Editing a minibinder against ClpS

The target was the ATP-dependent Clp protease adapter protein ClpS from Roseibium.

Target sequence: MSDTNLKPRTKPRIKAERPKLYRVVLLNDDFTPREFVVMVLKGEFRLDSSQAEIVMLTAHQKGACVVSVYPKDVAETKADRAVAAAQKHGYPLQFTVEPEE

Starting binder: MSEARRKGVRAARFLGKLIQKLRQGKYEEFGMSLEELETEVREALEDMLAALKEMGKDTPSAIERQRAEAERALELIEEAQ

Predicted complex (target, then binder):
Amino acid sequence: MSDTNLKPRTKPRIKAERPKLYRVVLLNDDFTPREFVVMVLKGEFRLDSSQAEIVMLTAHQKGACVVSVYPKDVAETKADRAVAAAQKHGYPLQFTVEPEE
Amino acid sequence: MSEARRKGVRAARFLGKLIQKLRQGKYEEFGMSLEELETEVREALEDMLAALKEMGKDTPSAIERQRAEAERALELIEEAQ
């Protein structure tokens, strides 16, 4: 009975099995031209024209609209790049990142 | 685009960037004192409201959004002091 450690113990890898997802949210503002908003949505977030128009109009109507969902670092990188592009053109366009849950 | 519109767009951009930097504790990147920044925030609000009026978009809700943004910046400036 006393054969201790008859076999090595293995521990399963206990990590989050998939990355937590974050949503990028477009915020309405009263100064950025609608055409520019659509361009950013298509270029950075790869929405097609129909999707981009819907997101832009929804943000206008409701104050905000979810653009897309990504792992945290991807969401933050894309939101930062979109904001930087707007700042380079002199516009106040903003995106936020929040946990999807 | 009229001069009023251009000033309002610049003001909105400045205010958004200032709030971002204040939350990060990096307002010094503007090269201005907190007192100077407070003055700039109040002027930015005036420019944004004038731009909305010029654009015909000065609804009560739009006006309140600009005021709320300016108040947010002023609160962060006060907290930084």

All structures and binding effects here were computed rather than measured, so read them as predictions.

The first mutant combined E3K and A12L in the binder's helix 1, and the modelled interaction got weaker. E3 had made no steady contact, while A12 had rested against target F31 and P92. The mutant could not be placed reliably on ClpS. Leucine may have crowded a space suited to a methyl group, though the charge reversal could also have mattered.

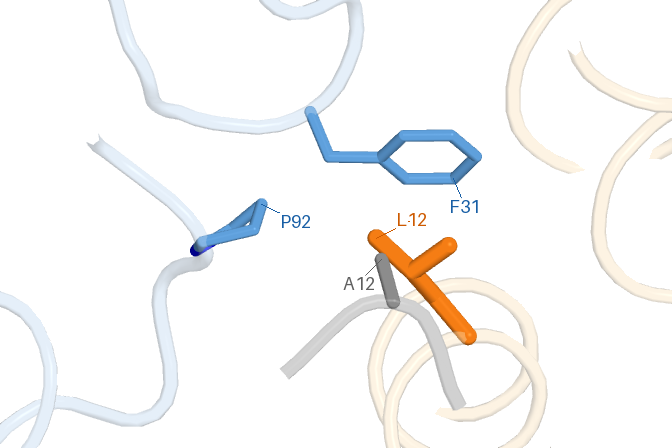
A12L is shown beside target F31 and P92, with the old side chain gray, the new one orange and target residues blue. In every panel, a dashed line is a polar contact in that particular model; a bond that most other predictions lack is treated as absent in the text.

With A51L in helix 3 and R65L in helix 4, the design was expected to be a weaker binder. A51 had only grazed target F31, but R65 had formed a salt bridge with target D30. No dependable pose emerged. Leucine cannot pair with a carboxylate, so losing that charge pair was a plausible cause.

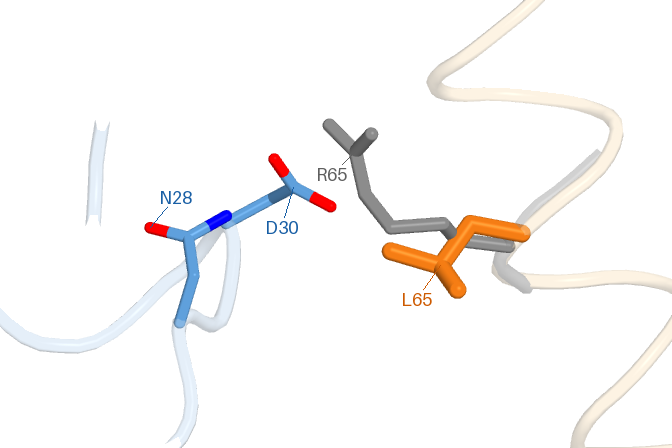
R65L is overlaid on the earlier pose near target N28 and D30.

A12D and M55W also made the modelled interface deteriorate. Both A12 and helix 3's M55 had packed against target F31. The new binding position was uncertain, but burying a charge beside a phenyl ring is generally costly, and rigid tryptophan may not have fitted where flexible methionine had.

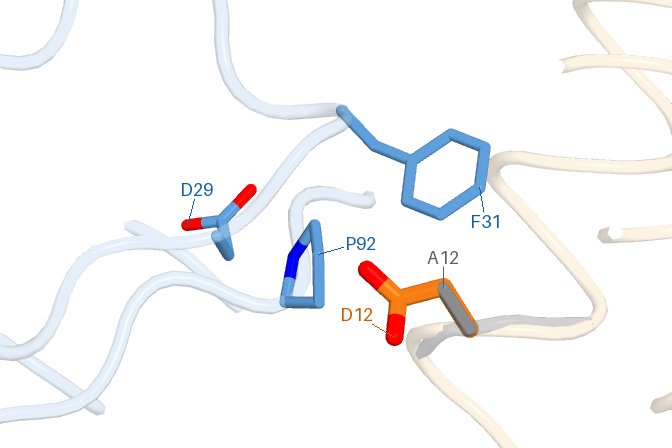
A12D is laid onto the earlier pose beside target D29, F31 and P92.

A62L and Q66E, both in helix 4, weakened the modelled interaction. A62 had brushed target D30, and Q66 had hydrogen-bonded to it. Glutamate replaced a hydrogen-bond donor with a negative charge that could repel the aspartate, although there was no trustworthy pose to confirm this.

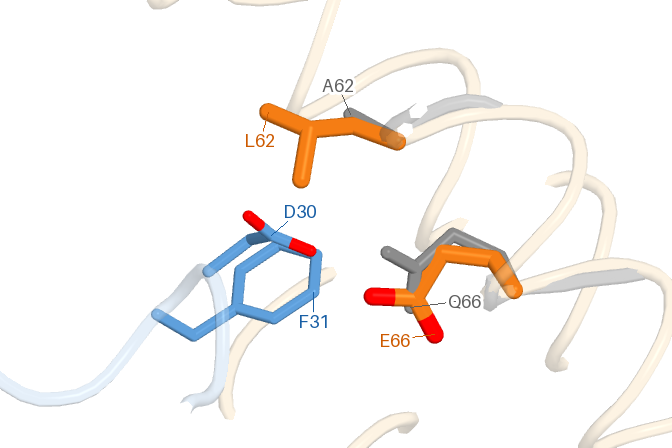
Q66E and A62L are superimposed on the earlier pose near target D30 and F31.

Pairing A12H with M55Q gave what was predicted to be a weaker binder. Its placement was unresolved. Both edits put more polar groups where nonpolar side chains had met target F31, which probably suited the ring less well. The starting sequence remained the working design.

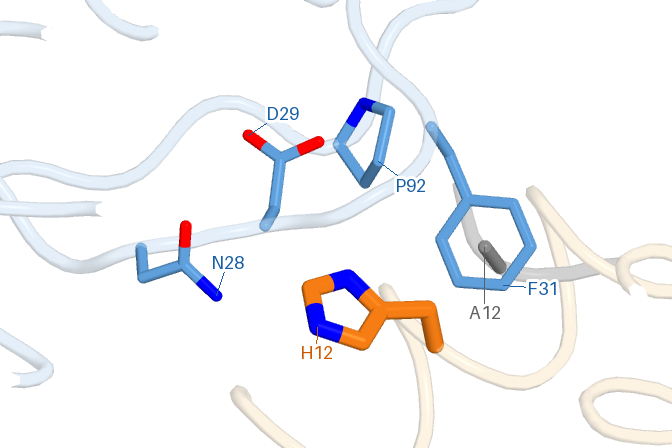
A12H appears with target N28, D29, F31 and P92.

With V9A in helix 1 and Q66N in helix 4, the modelled interaction got stronger. V9 had packed against target F31 and Y91, whereas A9 only skimmed F31, G90 and P92. N66 kept the hydrogen bond to target D30 through a shorter amide side chain. The smaller residues may have let the helices settle more comfortably, but the contacts did not explain the gain. Both edits entered the working design.

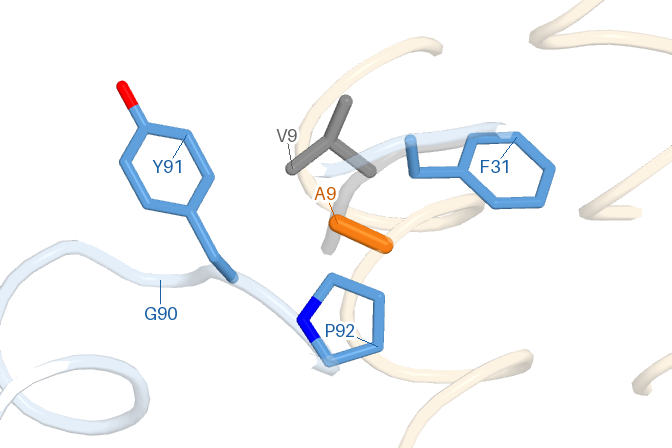
V9A is shown with target F31, G90, Y91 and P92.

G8I in helix 1, together with M55A, made the modelled interaction much weaker. G8 had lain at the edge of target F31, and M55 had packed against it. No convincing complex was found. Branched isoleucine may have intruded on the ring's space, while alanine was probably too short to replace methionine.

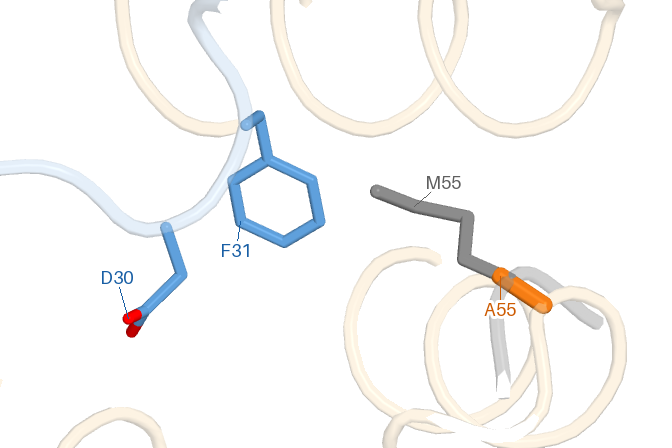
M55A is overlaid on the earlier pose beside target D30 and F31.

The mutant carrying L52V in helix 3 and N66M was expected to be a far weaker binder. L52 had leaned on target F31, and N66 had hydrogen-bonded to target D30. The resulting pose was unreliable, but valine's shorter reach and methionine's lack of a donor could each have undermined those contacts.

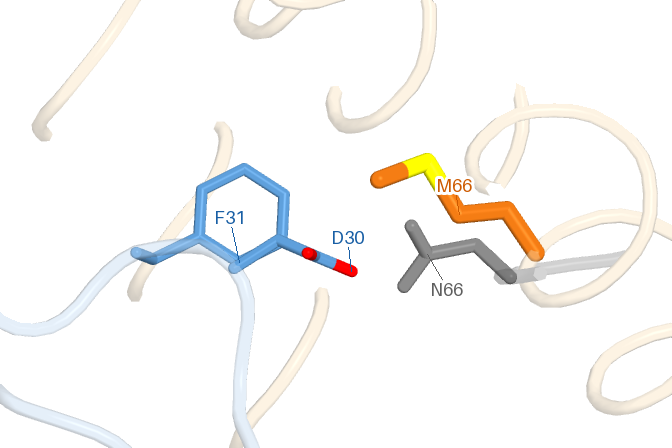
N66M is drawn near target D30 and F31.

After R13E in helix 1 and R65W, the modelled interface deteriorated sharply. R13 had lain against target Q87 and P92, and R65 had paired with target D30. This mutant also lacked a credible pose. Glutamate offered less reach and the opposite charge, and tryptophan could not supply the salt bridge, so either edit might have been responsible.

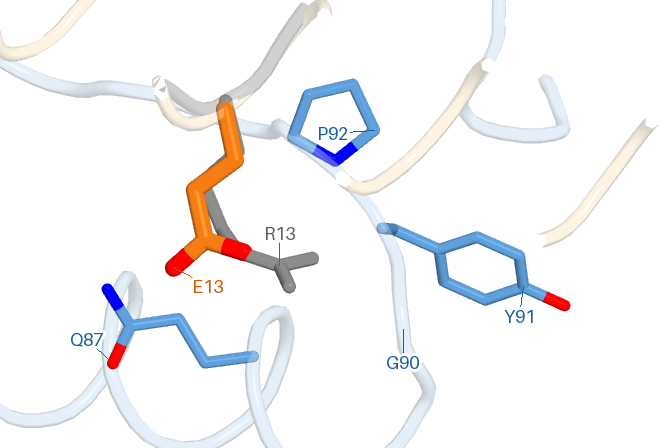
R13E is laid onto the earlier pose with target Q87, G90, Y91 and P92.

G16L in helix 1 and E69R in helix 4 made the modelled interaction much stronger. Neither original residue had held a steady contact. Now L16 packed against target Q94, R69 hydrogen-bonded to the backbone of target N28, and the binder's unchanged Q20 gained packing against target T96. Leucine supplied a surface that glycine lacked, and arginine offered long reach and donors suited to a backbone carbonyl. The broader interface probably explained the gain, though neither edit was tested alone. Both were carried forward.

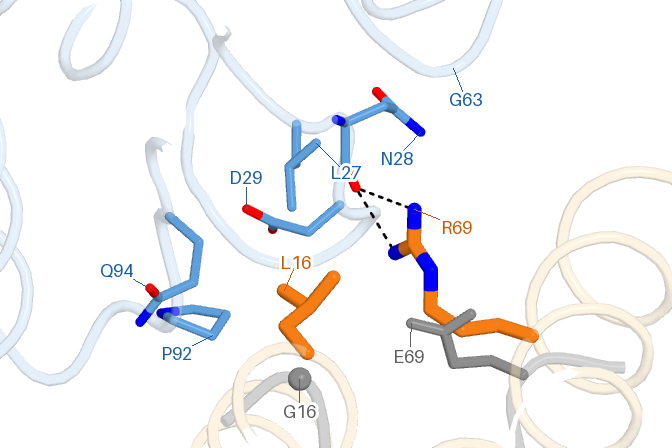
G16L and E69R are shown among target L27, N28, D29, G63, P92 and Q94.

Against this new working design, A51D with M55L was predicted to be a weaker binder. A51 and M55 had both packed on target F31. Afterwards D51 made only glancing contact and L55 had no steady partner. Aspartate probably suited the ring poorly, and leucine, although hydrophobic, may have lacked methionine's reach.

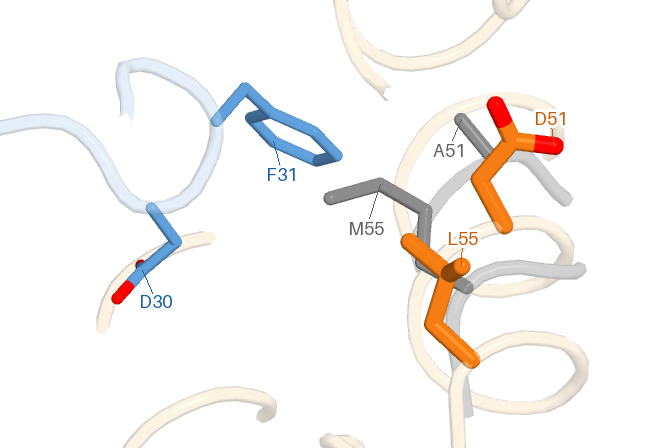
A51D and M55L appear beside target D30 and F31.

K17Q in helix 1 plus R65P left the modelled interaction far weaker. Q17 touched target Q87 and Q94 lightly, just as K17 had, while P65 lost the salt bridge to target D30. That made proline the likelier cause, particularly since it also tends to disrupt helices.

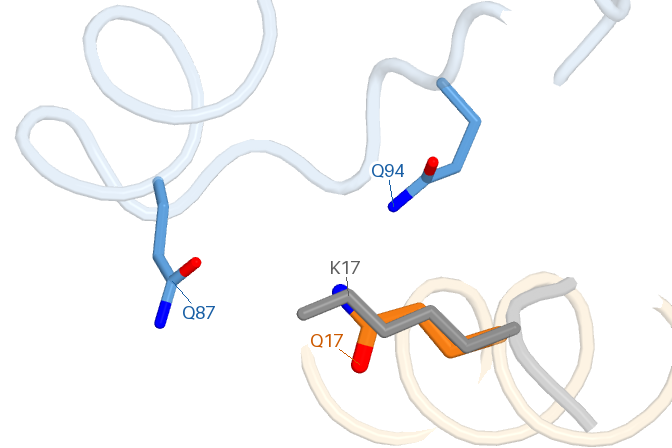
K17Q is shown next to target Q87 and Q94.

When L16K was combined with A51D, the modelled interface deteriorated greatly. K16 still packed against target Q94 and D51 against target F31, but binder Q20 lost target T96, and binder R69 lost its bond to target N28. Charges at formerly nonpolar packing positions may have shifted the binder enough to break contacts elsewhere.

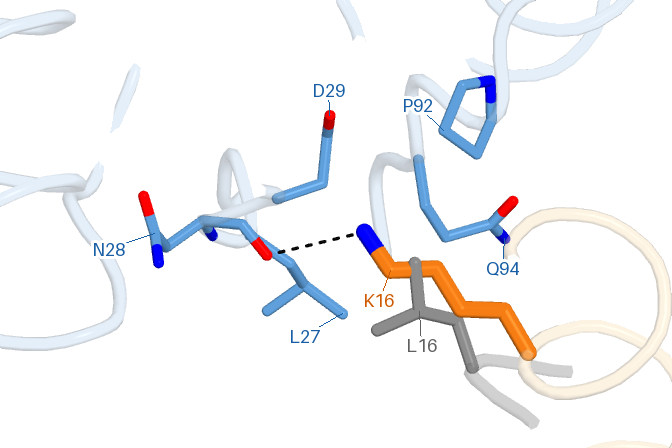
L16K is drawn with target L27, N28, D29, P92 and Q94.

Q20R in helix 1 and N66S produced a much weaker modelled interaction. Position 20 traded packing on target T96 for a light touch on Q94, and S66 merely grazed target F31 instead of bonding to D30. Binder R69 also lost its backbone hydrogen bond. Binder M1, R5 and R13 gained packing on target Y91, P33 and G90, respectively, suggesting a shifted pose whose new contacts did not repay the losses. Serine may have been too short to reach the aspartate.

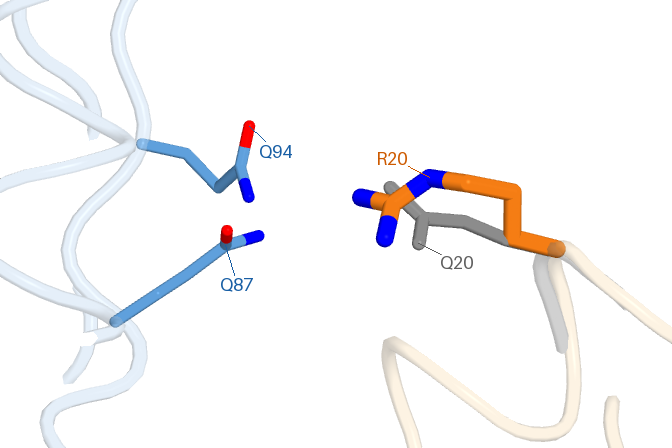
Q20R is shown near target Q87 and Q94, with the old binder laid onto the new pose.

With M1K at the N-terminus and R69I, the design was expected to be a much weaker binder. M1 had only brushed target H89 and G90, whereas R69 had bonded to the backbone of target N28. Neither replacement held a steady contact. Isoleucine's side chain cannot donate a hydrogen bond, which seemed the more important loss.

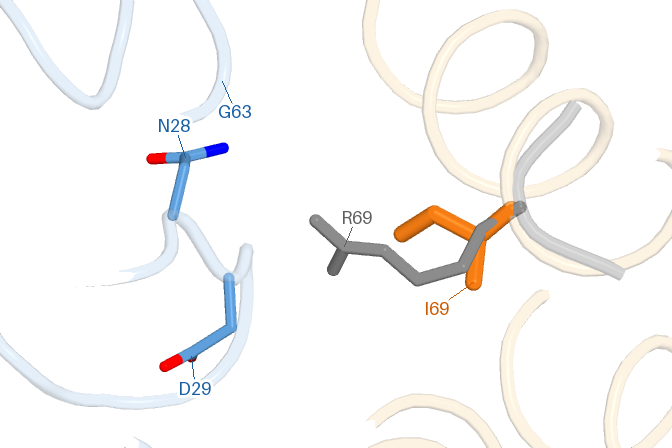
R69I appears with target N28, D29 and G63.

M1Q, paired with R5Y in helix 1, improved the modelled interface. Q1 stayed peripheral, lightly touching target H89 and Y91. R5 had lacked a steady partner, but Y5 packed against target F31 and hydrogen-bonded to its backbone. Tyrosine's combination of ring and hydroxyl offered a plausible explanation, although its effect was not separated from that of M1Q. Both edits were kept.

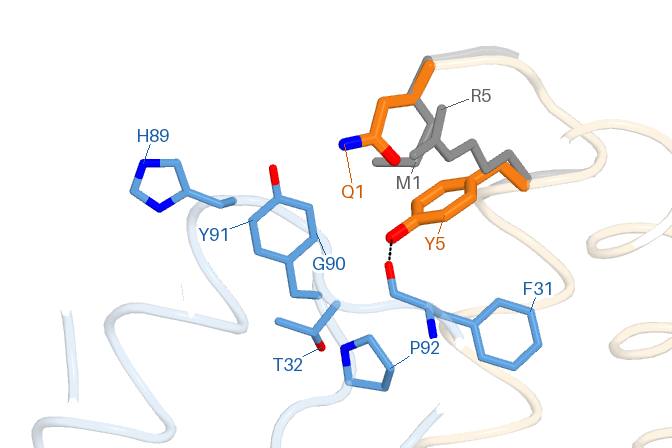
R5Y and M1Q are shown with target F31, T32, H89, G90, Y91 and P92.

The best design overall carried M1Q, R5Y, V9A, G16L, Q66N and E69R. Its interface was confidently modelled, and it was expected to be a far stronger binder than the start.

Final binder: QSEAYRKGARAARFLLKLIQKLRQGKYEEFGMSLEELETEVREALEDMLAALKEMGKDTPSAIERNRARAERALELIEEAQ

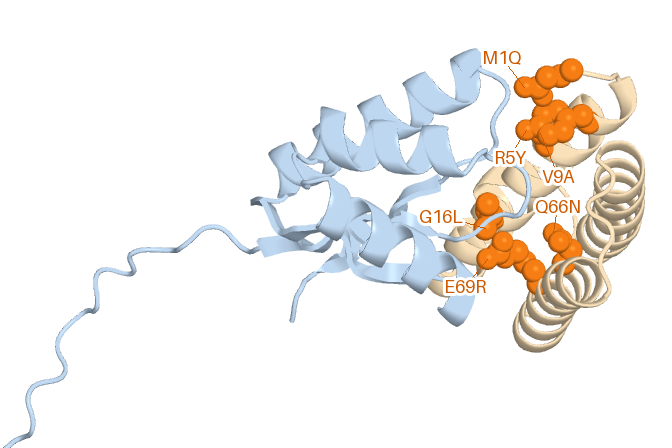
The final complex shows the target in pale blue and the binder in pale orange, with side chains that differ from the start as orange spheres.

Because the edits came in pairs, preferences at single positions remained inferences. The predictions favored a largely nonpolar pocket around target F31, formed by binder Y5, A12, M48, A51, L52 and M55. That meant small residues at 12 and 51, longer hydrophobic ones at 48, 52 and 55, and an aromatic able to hydrogen-bond at 5. Nearby, the binder's small A9 and long R13 covered target P92. Further along helix 1, nonpolar L16 met target L27 and Q94, with binder K17 against Q94 and neutral Q20 against T96.

On helix 4, the predictions favored polar partners for the target's loop: arginine at 65 and an amide at 66 for target D30, and arginine at 69 for the backbone of target N28. They argued against removing those donors, putting proline in that helix, adding bulk at binder positions 8, 12 or 51, shortening the side chains at 52 or 55, and introducing charge at 12, 16 or 51.